Study notes: a nanobody against Fas apoptotic inhibitory molecule 1

A binder for this site faces a surface of mixed character. Exposed aromatic rings offer places for nonpolar contact, but lysines and acidic side chains stand among them, and polar groups along the strands want hydrogen-bonding partners. A side chain that suits one patch may be badly matched a few residues away. The target is Fas apoptotic inhibitory molecule 1 from an ecdysozoan animal, possibly one domain of it, and the binder is a nanobody, a single antibody domain that makes contact mainly through its loops, CDR1 to CDR3.

The structures and the verdicts below are all computed; none is a laboratory measurement.

Target sequence: MTDKQDIVAHWSVPVHDRIYEIEFEHGTASGKRVIRVDGKEILRRNWMFSLVGKEIFDIGKFKCVINVEALGTFLYEYTLEVNGKSYEKFREEVAKKLKSWTTILDGQETRICLDKGTMDIWVNGQKMNTAGEFLEDGTKTHFEIGRNVCYVKATSSGNKKLGFIYQLYINNNEIITSDK

Starting nanobody: QVQLVESGGGSVQAGGSLRLSCAASGSSASNYNMGWFRQAPGKEREGVAALSSTGSNTYYADSVKGRFTVSLDNAKNTVYLQMNSLKPEDTALYYCAAVTGPPPLLPFPELVDYWGQGTQVTVSA

Folding the sequences together gives this model.
Amino acid sequence: MTDKQDIVAHWSVPVHDRIYEIEFEHGTASGKRVIRVDGKEILRRNWMFSLVGKEIFDIGKFKCVINVEALGTFLYEYTLEVNGKSYEKFREEVAKKLKSWTTILDGQETRICLDKGTMDIWVNGQKMNTAGEFLEDGTKTHFEIGRNVCYVKATSSGNKKLGFIYQLYINNNEIITSDK
Amino acid sequence: QVQLVESGGGSVQAGGSLRLSCAASGSSASNYNMGWFRQAPGKEREGVAALSSTGSNTYYADSVKGRFTVSLDNAKNTVYLQMNSLKPEDTALYYCAAVTGPPPLLPFPELVDYWGQGTQVTVSA
Repeated sequence: MTDKQDIVAHWSVPVHDRIYEIEFEHGTASGKRVIRVDGKEILRRNWMFSLVGKEIFDIGKFKCVINVEALGTFLYEYTLEVNGKSYEKFREEVAKKLKSWTTILDGQETRICLDKGTMDIWVNGQKMNTAGEFLEDGTKTHFEIGRNVCYVKATSSGNKKLGFIYQLYINNNEIITSDK
Repeated sequence: QVQLVESGGGSVQAGGSLRLSCAASGSSASNYNMGWFRQAPGKEREGVAALSSTGSNTYYADSVKGRFTVSLDNAKNTVYLQMNSLKPEDTALYYCAAVTGPPPLLPFPELVDYWGQGTQVTVSA
């Protein structure tokens, strides 16, 4: 807590294989700037001439920019850009491309991530071998996590505007928890 | 915006083989999930096989499993359907299909974004 009182922003950046957690510290007297990704410090400036401006950094293959802007006396706005898009726009686009679930499986927190465009499935950063099957009302994409038998069922209302419904089953039980 | 050109259809005797090709062209053609449908006279158009744009996920109708193989040549943006051990019941007009969204859900031909012209496959007893 003592070394975290200058933490002014936090962003979660979900991608296929993981969620990157970004923390930003800003010292309004010293101009200190610290960027941590998943708890690891990747940039530190203990003193800055300017209290506002941009910091450019990479997470994986993604180019990121943190913007510091003044809103008024001693009031700042902190925003993130990912690959040239606002954080909000990036998250919106990710939600169109990806669907994910988090559950506890065999005593371990497990994130299952589906790429809606390819039906590729990632489990805690590992791309899974899959087998596809047609159904009368959609498809199943089967995979295994250890001894657990899993599939994603994709169904459509028959209307492109309503999109597709994706349901994850593990050992014949539907997993309802979703990251978006 | 995407154009699909099928080829490789023809007539064969039962037990024979044919290889269908579907060349996709146009803007961003490599991002499309591709599939094959067929329609026999007097029957509804039915899904045969599909694959994701990366080629890593494939789907087959039960009636063709083990006999047909769908594959992708990324360099040519071309999807192939290798049809082995052909039966008279496989006689149909075969269509290539492309989808901008999730891989083709072959029970739902109304969700297909682009169709080819079709290529005829005739299997004689």

Residue numbers count straight along each chain shown, not by an antibody numbering scheme. Each variant is made from the current lead and compared with it, and a change is carried forward only when the prediction improves. Try to answer each question before reading on.

D113 lies late in the binder's CDR3, where its acidic side chain forms a salt bridge with the target's K160. The change is D113E, which keeps the negative charge and lengthens the side chain. Does D113E strengthen or weaken the complex with the target?

Prediction: It does neither, so the current lead keeps D113. In the model, E113 has no steady contact with the target, and the binder's P103 also loses its contact with T118. Since the score holds without the salt bridge, that bridge probably adds little here.

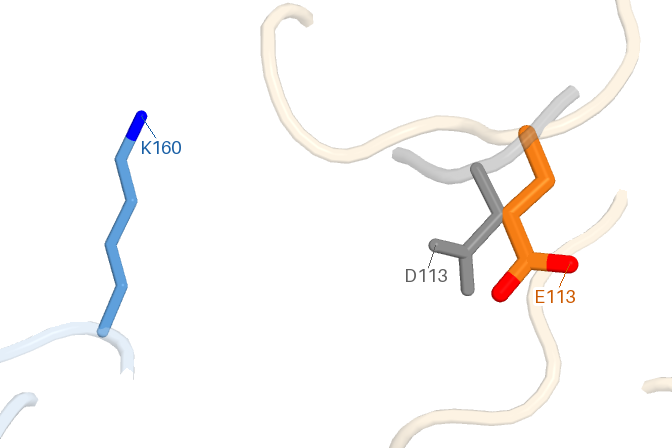
D113E in close-up, with the old side chain in gray, the new one in orange and the target's K160 in blue. Each close-up shows one of several predicted models, with close polar atoms joined by dashes; some don't hold up in repeat predictions, and the text doesn't count them.

N57, in the binder's CDR2, is a polar hub. Its side chain hydrogen-bonds to the backbone of target T118 and to D120 and T130, and it also rests against M119. The change is N57S, to a shorter polar residue. Is binding to the target diminished in the N57S variant?

Prediction: Yes, diminished, and N57 stays. S57 only grazes T118, M119, D120 and T130. Elsewhere in the binder, P107 gains contact with target G138 while P102 loses F164. A likely reason is that serine is too small to replace the asparagine's set of hydrogen bonds.

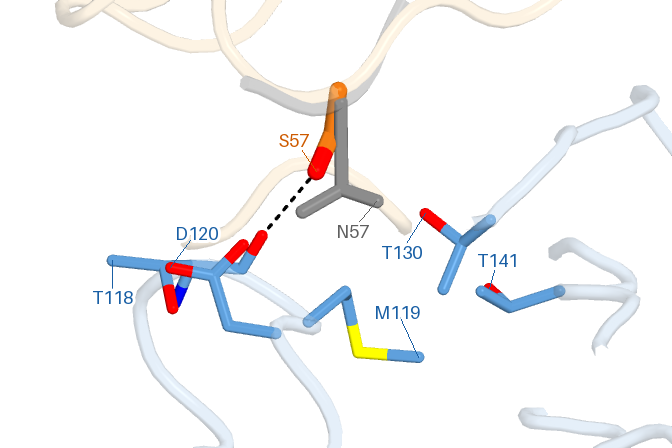
N57S in close-up, with target residues T118, M119, D120, T130 and T141.

Y59 sits at the end of the binder's CDR2. Its ring lies against target residues G132, E133, F134 and T139, and it hydrogen-bonds to T141. The change is Y59V, to a small branched nonpolar residue. Rate Y59V as a modification to the binder's binding.

Prediction: Harmful, most likely, and by a wide margin; the current lead is unchanged. The model does not settle on a trustworthy placement for this variant, so its new contacts cannot be read. Valine has neither the aromatic ring nor the hydroxyl of tyrosine, which may be why the complex suffers.

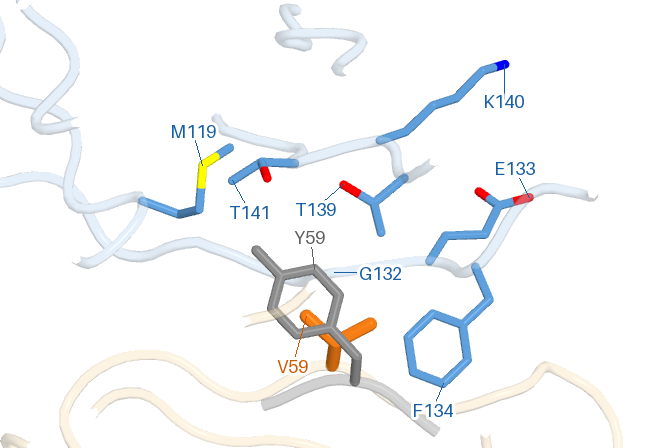
Y59V in close-up, with target residues M119, G132, E133, F134, T139, K140 and T141.

L105 is in the middle of the binder's CDR3 and lies against the target's F164. The change is L105Q, which swaps a nonpolar side chain for a polar, uncharged one of similar length. Were the binder to carry L105Q, how would it fare against the target relative to the current lead?

Prediction: Likely better than the current lead, so L105Q is carried forward. Q105 still lies against F164, and no other contact is seen to change. The contacts therefore do not explain the gain; they show only that a polar side chain can keep this contact.

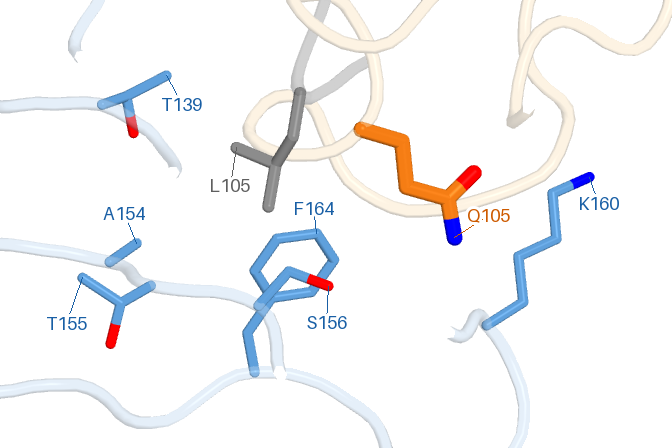
L105Q in close-up, with target residues T139, A154, T155, S156, K160 and F164.

L111, near the end of the binder's CDR3, rests against the target's K160. The change is L111E, which places a negative charge beside that lysine. Classify the effect of L111E on interface affinity: enhancing, neutral or detrimental?

Prediction: Detrimental, and L111 is retained. E111 stays against K160 and forms a salt bridge with it, yet the variant is predicted to bind less well. It may be that the new charge pairing does not repay the loss of leucine's nonpolar surface.

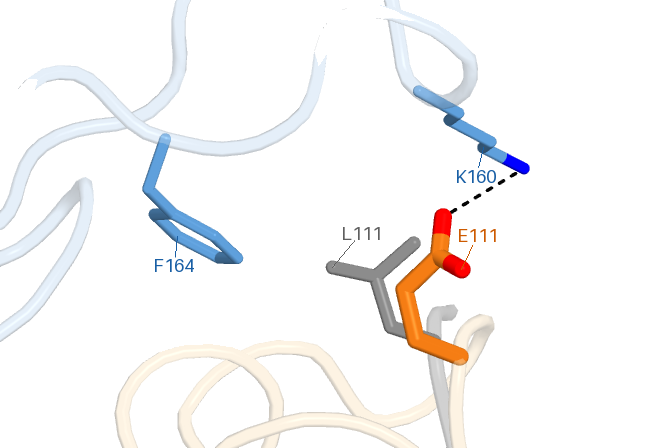
L111E in close-up, with target residues K160 and F164.

Back in CDR2, the binder's N57 now hydrogen-bonds to the backbone of both T118 and M119 on the target, and to D120 and T130, while touching M119 as well. The change is N57F, to a large aromatic residue. Does N57F strengthen or weaken the complex with the target?

Prediction: It weakens it, by a large margin, and N57 stays. F57 keeps only the contact with M119. Two neighbors on the binder also lose contacts: S52 with T118, and S56 its hydrogen bond to K127. Phenylalanine's side chain cannot hydrogen-bond as asparagine's does, which probably leaves the polar groups here unsatisfied.

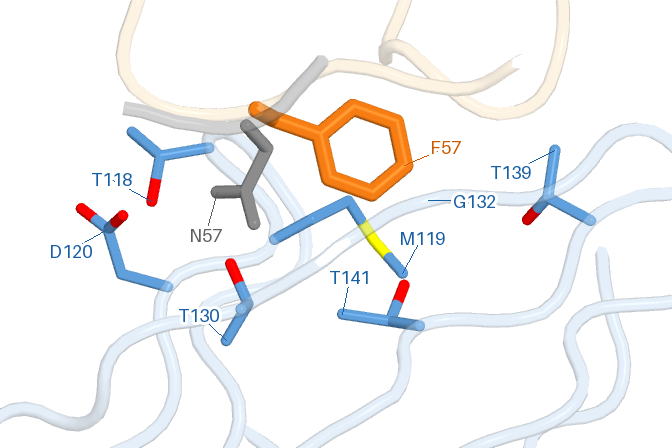
N57F in close-up, with target residues T118, M119, D120, T130, G132, T139 and T141.

P102, early in the binder's CDR3, lies against the target's F164. The change is P102K, to a long, positively charged side chain. Is binding to the target diminished in the P102K variant?

Prediction: Yes, diminished, and P102 is kept. K102 leaves F164 and has only loose contact with K96, K116, G117 and Y166. Two of those target residues are lysines, so repulsion between like charges is a plausible cause.

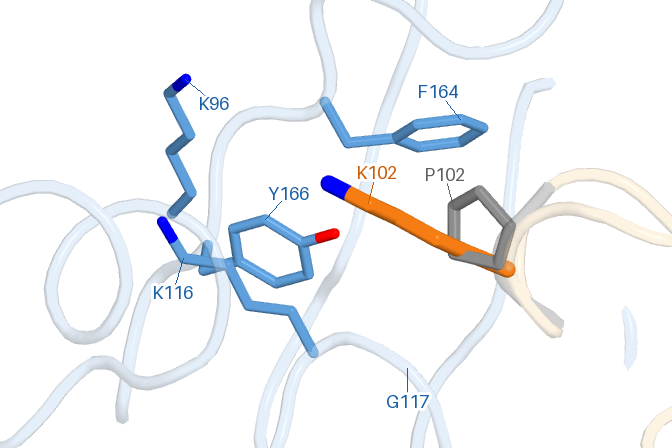
P102K in close-up, with target residues K96, K116, G117, F164 and Y166.

P104, also in the binder's CDR3, touches target residues M119, A154 and F164. The change is P104H, to a polar aromatic ring. Rate P104H as a modification to the binder's binding.

Prediction: Harmful, most likely, so P104 remains. H104 actually reaches more of the target: it lies against M119, T139, A154, F164 and Y166, and hydrogen-bonds to Y166. Around it, the binder's P102 gains G117, S52 loses T118, and S56 trades its hydrogen bond with K127 for one with D120. The contacts do not account for the weaker prediction, a reminder that a longer contact list is not always a better interface.

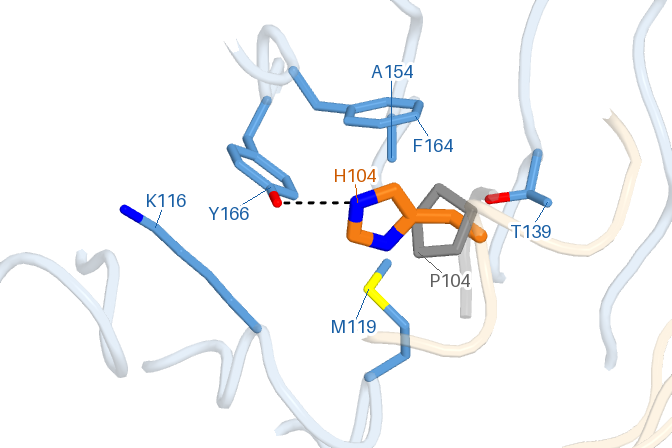
P104H in close-up, with target residues K116, M119, T139, A154, F164 and Y166.

F108, in the later part of the binder's CDR3, rests against target residues D137, G138 and F164. The change is F108Y, which keeps the ring and adds a hydroxyl. Were the binder to carry F108Y, how would it fare against the target relative to the current lead?

Prediction: Likely worse than the current lead, which keeps F108. Y108 hydrogen-bonds to the backbone of D137 and S156 and lies against D137, S156 and F164, but no longer G138. The binder's S56 again switches from K127 to D120. Nothing in these contacts clearly explains the loss; the added hydrogen bonds simply do not bring a predicted benefit.

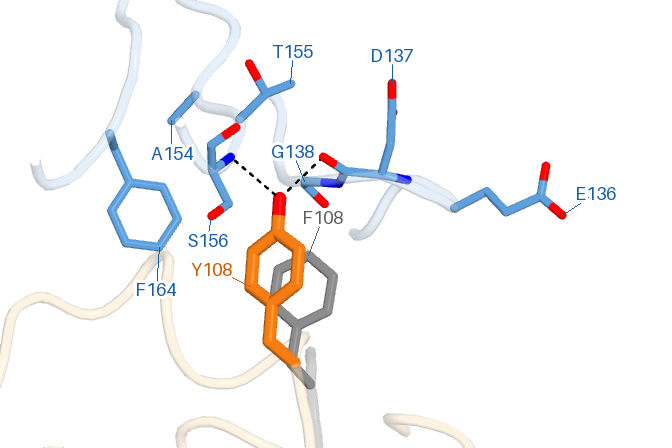
F108Y in close-up, with target residues E136, D137, G138, A154, T155, S156 and F164.

Y59 in CDR2 still touches G132, E133, F134 and T139 on the target and hydrogen-bonds to T141. The change is Y59P, to a compact, rigid ring that is not aromatic. Classify the effect of Y59P on interface affinity: enhancing, neutral or detrimental?

Prediction: Detrimental, so Y59 stays. P59 keeps G132, E133 and F134 but loses T139 and the hydrogen bond to T141. Nearby on the binder, T54 gains contact with T118 and a hydrogen bond to D120, while N57 gives up its bonds to T118, D120 and T130 for one to T141. Proline's smaller, nonaromatic side chain probably cannot cover what tyrosine covers.

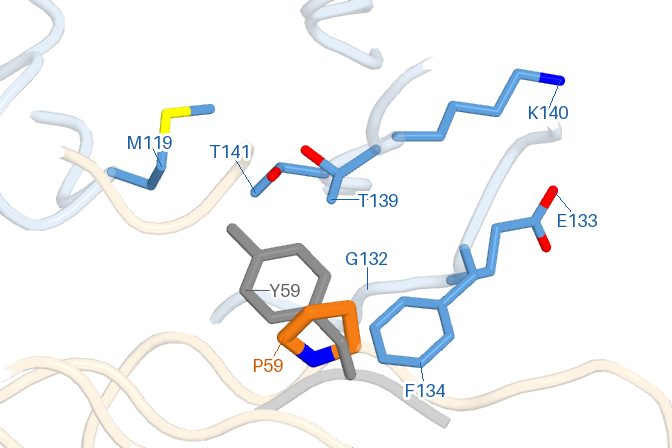
Y59P in close-up, with target residues M119, G132, E133, F134, T139, K140 and T141.

P103, in the binder's CDR3, nestles against target residues G117, T118 and M119. The change is P103R, to a long, positively charged side chain. Does P103R strengthen or weaken the complex with the target?

Prediction: It weakens it, by a large margin, and P103 is kept. R103 abandons all three residues and lies against F164 instead. Other binder residues shift too: K65 touches E133, L106 touches T139, and S56 moves its hydrogen bond from K127 to D120. Arginine's size and charge seem a poor match for a spot filled by a compact nonpolar ring.

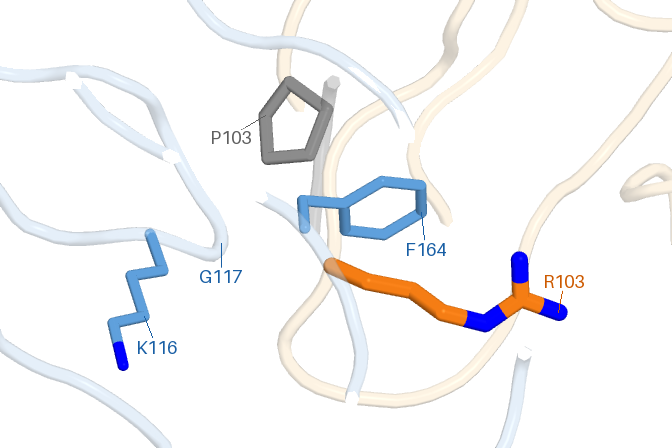
P103R in close-up, with the old binder laid onto the new pose and target residues K116, G117 and F164.

Y59 comes up once more, with the same contacts to target G132, E133, F134 and T139 and the same hydrogen bond to T141. The change is Y59G, which removes the side chain altogether. Is binding to the target diminished in the Y59G variant?

Prediction: Yes, greatly diminished, and the current lead stands. G59 has only faint contact with G132, E133 and F134, and the binder's S56 swaps K127 for D120. With no side chain, glycine supplies neither ring nor hydroxyl, which likely accounts for the drop.

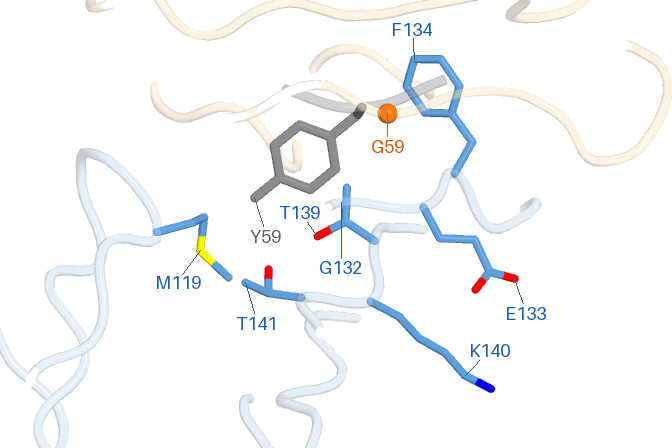
Y59G in close-up, with target residues M119, G132, E133, F134, T139, K140 and T141.

P102 in CDR3 lies against the target's F164, as before. The change is P102R, to another long, positively charged residue. Rate P102R as a modification to the binder's binding.

Prediction: Harmful, most likely, and severely so; P102 stays. R102 ends up close to the target's K160, and the contact with F164 is gone. Two positive charges near each other should repel, which is the likely reason.

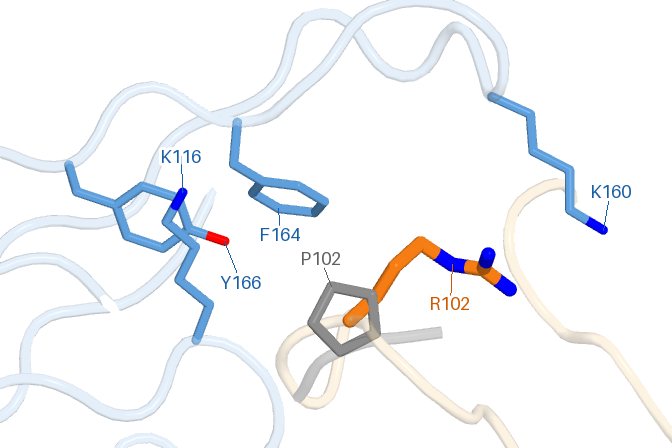
P102R in close-up, with target residues K116, K160, F164 and Y166.

The same proline, still touching the target's F164, can also be trimmed. The change is P102A, to a small nonpolar residue without charge. Were the binder to carry P102A, how would it fare against the target relative to the current lead?

Prediction: Likely worse than the current lead, which keeps P102. A102 still lies against F164, but the binder's S56 loses its hydrogen bond to K127. Alanine offers less nonpolar surface than proline, and that may be part of the cost.

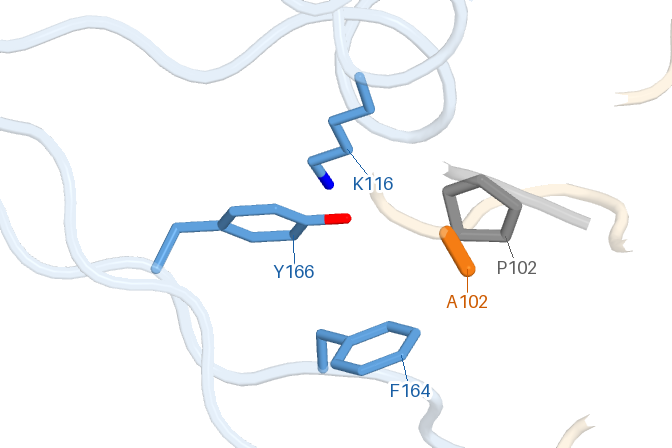
P102A in close-up, with target residues K116, F164 and Y166.

P107, in the binder's CDR3, sits against target residues F134 and T139. The change is P107R, which brings a long, positively charged side chain to this spot. Classify the effect of P107R on interface affinity: enhancing, neutral or detrimental?

Prediction: Enhancing, so P107R joins L105Q in the current lead. R107 lies against F134, E136 and G138 and hydrogen-bonds to the backbone of L135 and E136, though T139 is no longer touched. Arginine's reach and hydrogen-bonding ability, with acidic E136 close by, probably suit this patch.

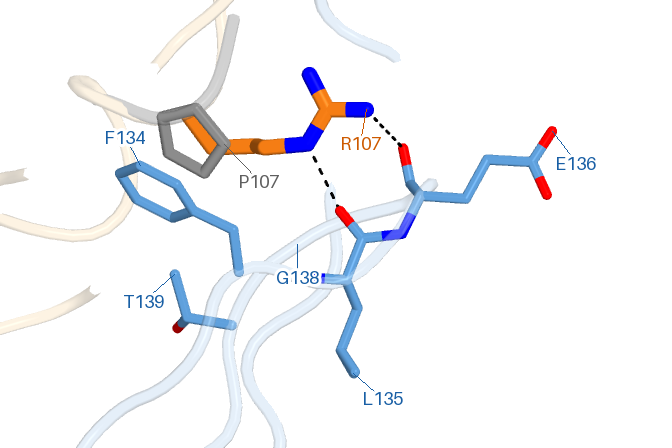
P107R in close-up, with target residues F134, L135, E136, G138 and T139.

P104 in CDR3 now touches M119, T139, A154 and F164 on the target. The change is P104V, from one nonpolar residue to another. Does P104V strengthen or weaken the complex with the target?

Prediction: It does neither, and the current lead keeps P104. V104 touches G138, T139, A154 and F164 but not M119. On the binder, F108 exchanges S156 for K160, and E110 forms a salt bridge with K160. Valine's nonpolar side chain probably serves this mostly nonpolar pocket about as well as proline does.

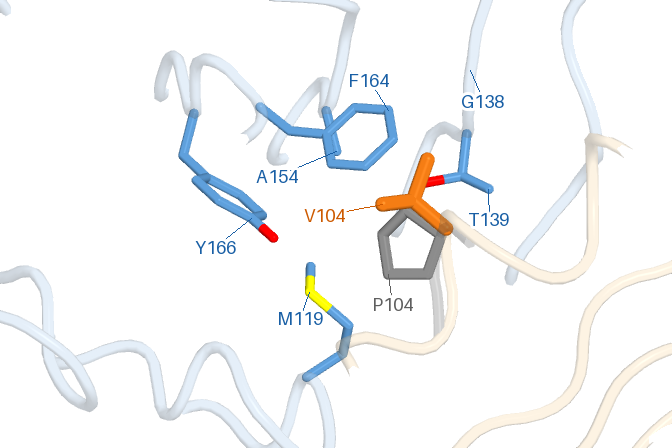
P104V in close-up, with target residues M119, G138, T139, A154, F164 and Y166.

S56, in the binder's CDR2, hydrogen-bonds to the target's K127. The change is S56A, which removes the hydroxyl and little else. Is binding to the target diminished in the S56A variant?

Prediction: No, it is undiminished, but neither is it improved, so S56 stays. A56 is only loosely near D120, K127 and T130. Elsewhere on the binder, E110 gains a salt bridge with K160 and F108 loses S156. The hydrogen bond to K127 may be worth little, or the changes elsewhere may offset its loss.

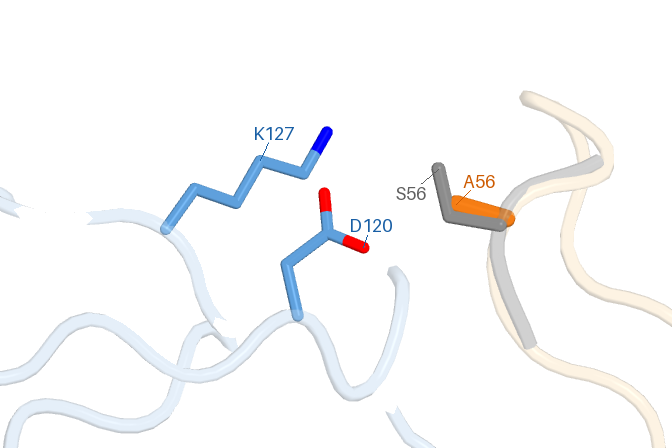
S56A in close-up, with target residues D120 and K127.

L106, in the binder's CDR3, makes only slight contact with the target's F134. The change is L106I, which rearranges the branching of a nonpolar side chain. Rate L106I as a modification to the binder's binding.

Prediction: Neutral, most likely, and L106 is retained. I106 makes the same slight contact with F134. A side chain that touches so little, changed for one of equal size and similar polarity, would be expected to matter little.

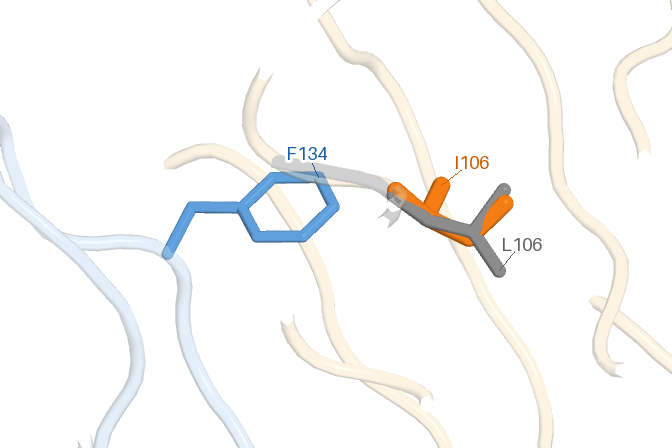
L106I in close-up, with the target's F134.

The best design overall is the starting nanobody with two changes, L105Q and P107R. It is predicted to be far better than the start, although confidence in its modelled interface is only moderate.

Final nanobody: QVQLVESGGGSVQAGGSLRLSCAASGSSASNYNMGWFRQAPGKEREGVAALSSTGSNTYYADSVKGRFTVSLDNAKNTVYLQMNSLKPEDTALYYCAAVTGPPPQLRFPELVDYWGQGTQVTVSA

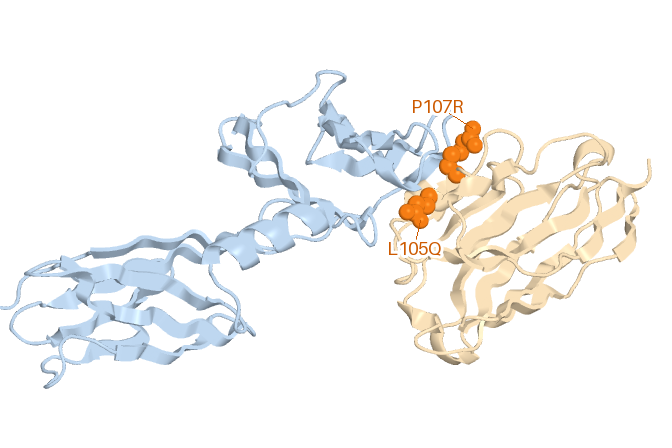
The whole final complex, with the target in pale blue, the binder in pale orange and the side chains that differ from the start as orange spheres.

What, then, does this target want from a binder? The predictions favor a tyrosine at binder position 59, where an aromatic ring can cover G132, E133, F134 and T139 and a hydroxyl can reach T141; valine, proline and glycine all fall short. They favor asparagine at 57, where serine is too small and phenylalanine loses the hydrogen bonds.

In CDR3, proline is preferred at 102, beside F164. Lysine and arginine fare badly there, and even alanine costs something. Arginine is also strongly disfavored at 103. Position 104 tolerates proline or valine but not histidine, and 108 prefers phenylalanine to tyrosine. Leucine does better than glutamate at 111, even though glutamate pairs with K160.

Positive charge is not bad everywhere: arginine at 107 is favored, beside E136 and within reach of strand and loop backbone. Glutamine is favored over leucine at 105, for reasons the contacts leave open. Positions 56, 106 and 113 look forgiving of the single conservative change tried at each. In short, the predictions favor keeping the tyrosine and asparagine of CDR2, keeping compact nonpolar residues at 102 to 104, and placing positive charge near the target's acidic residues, away from its lysines.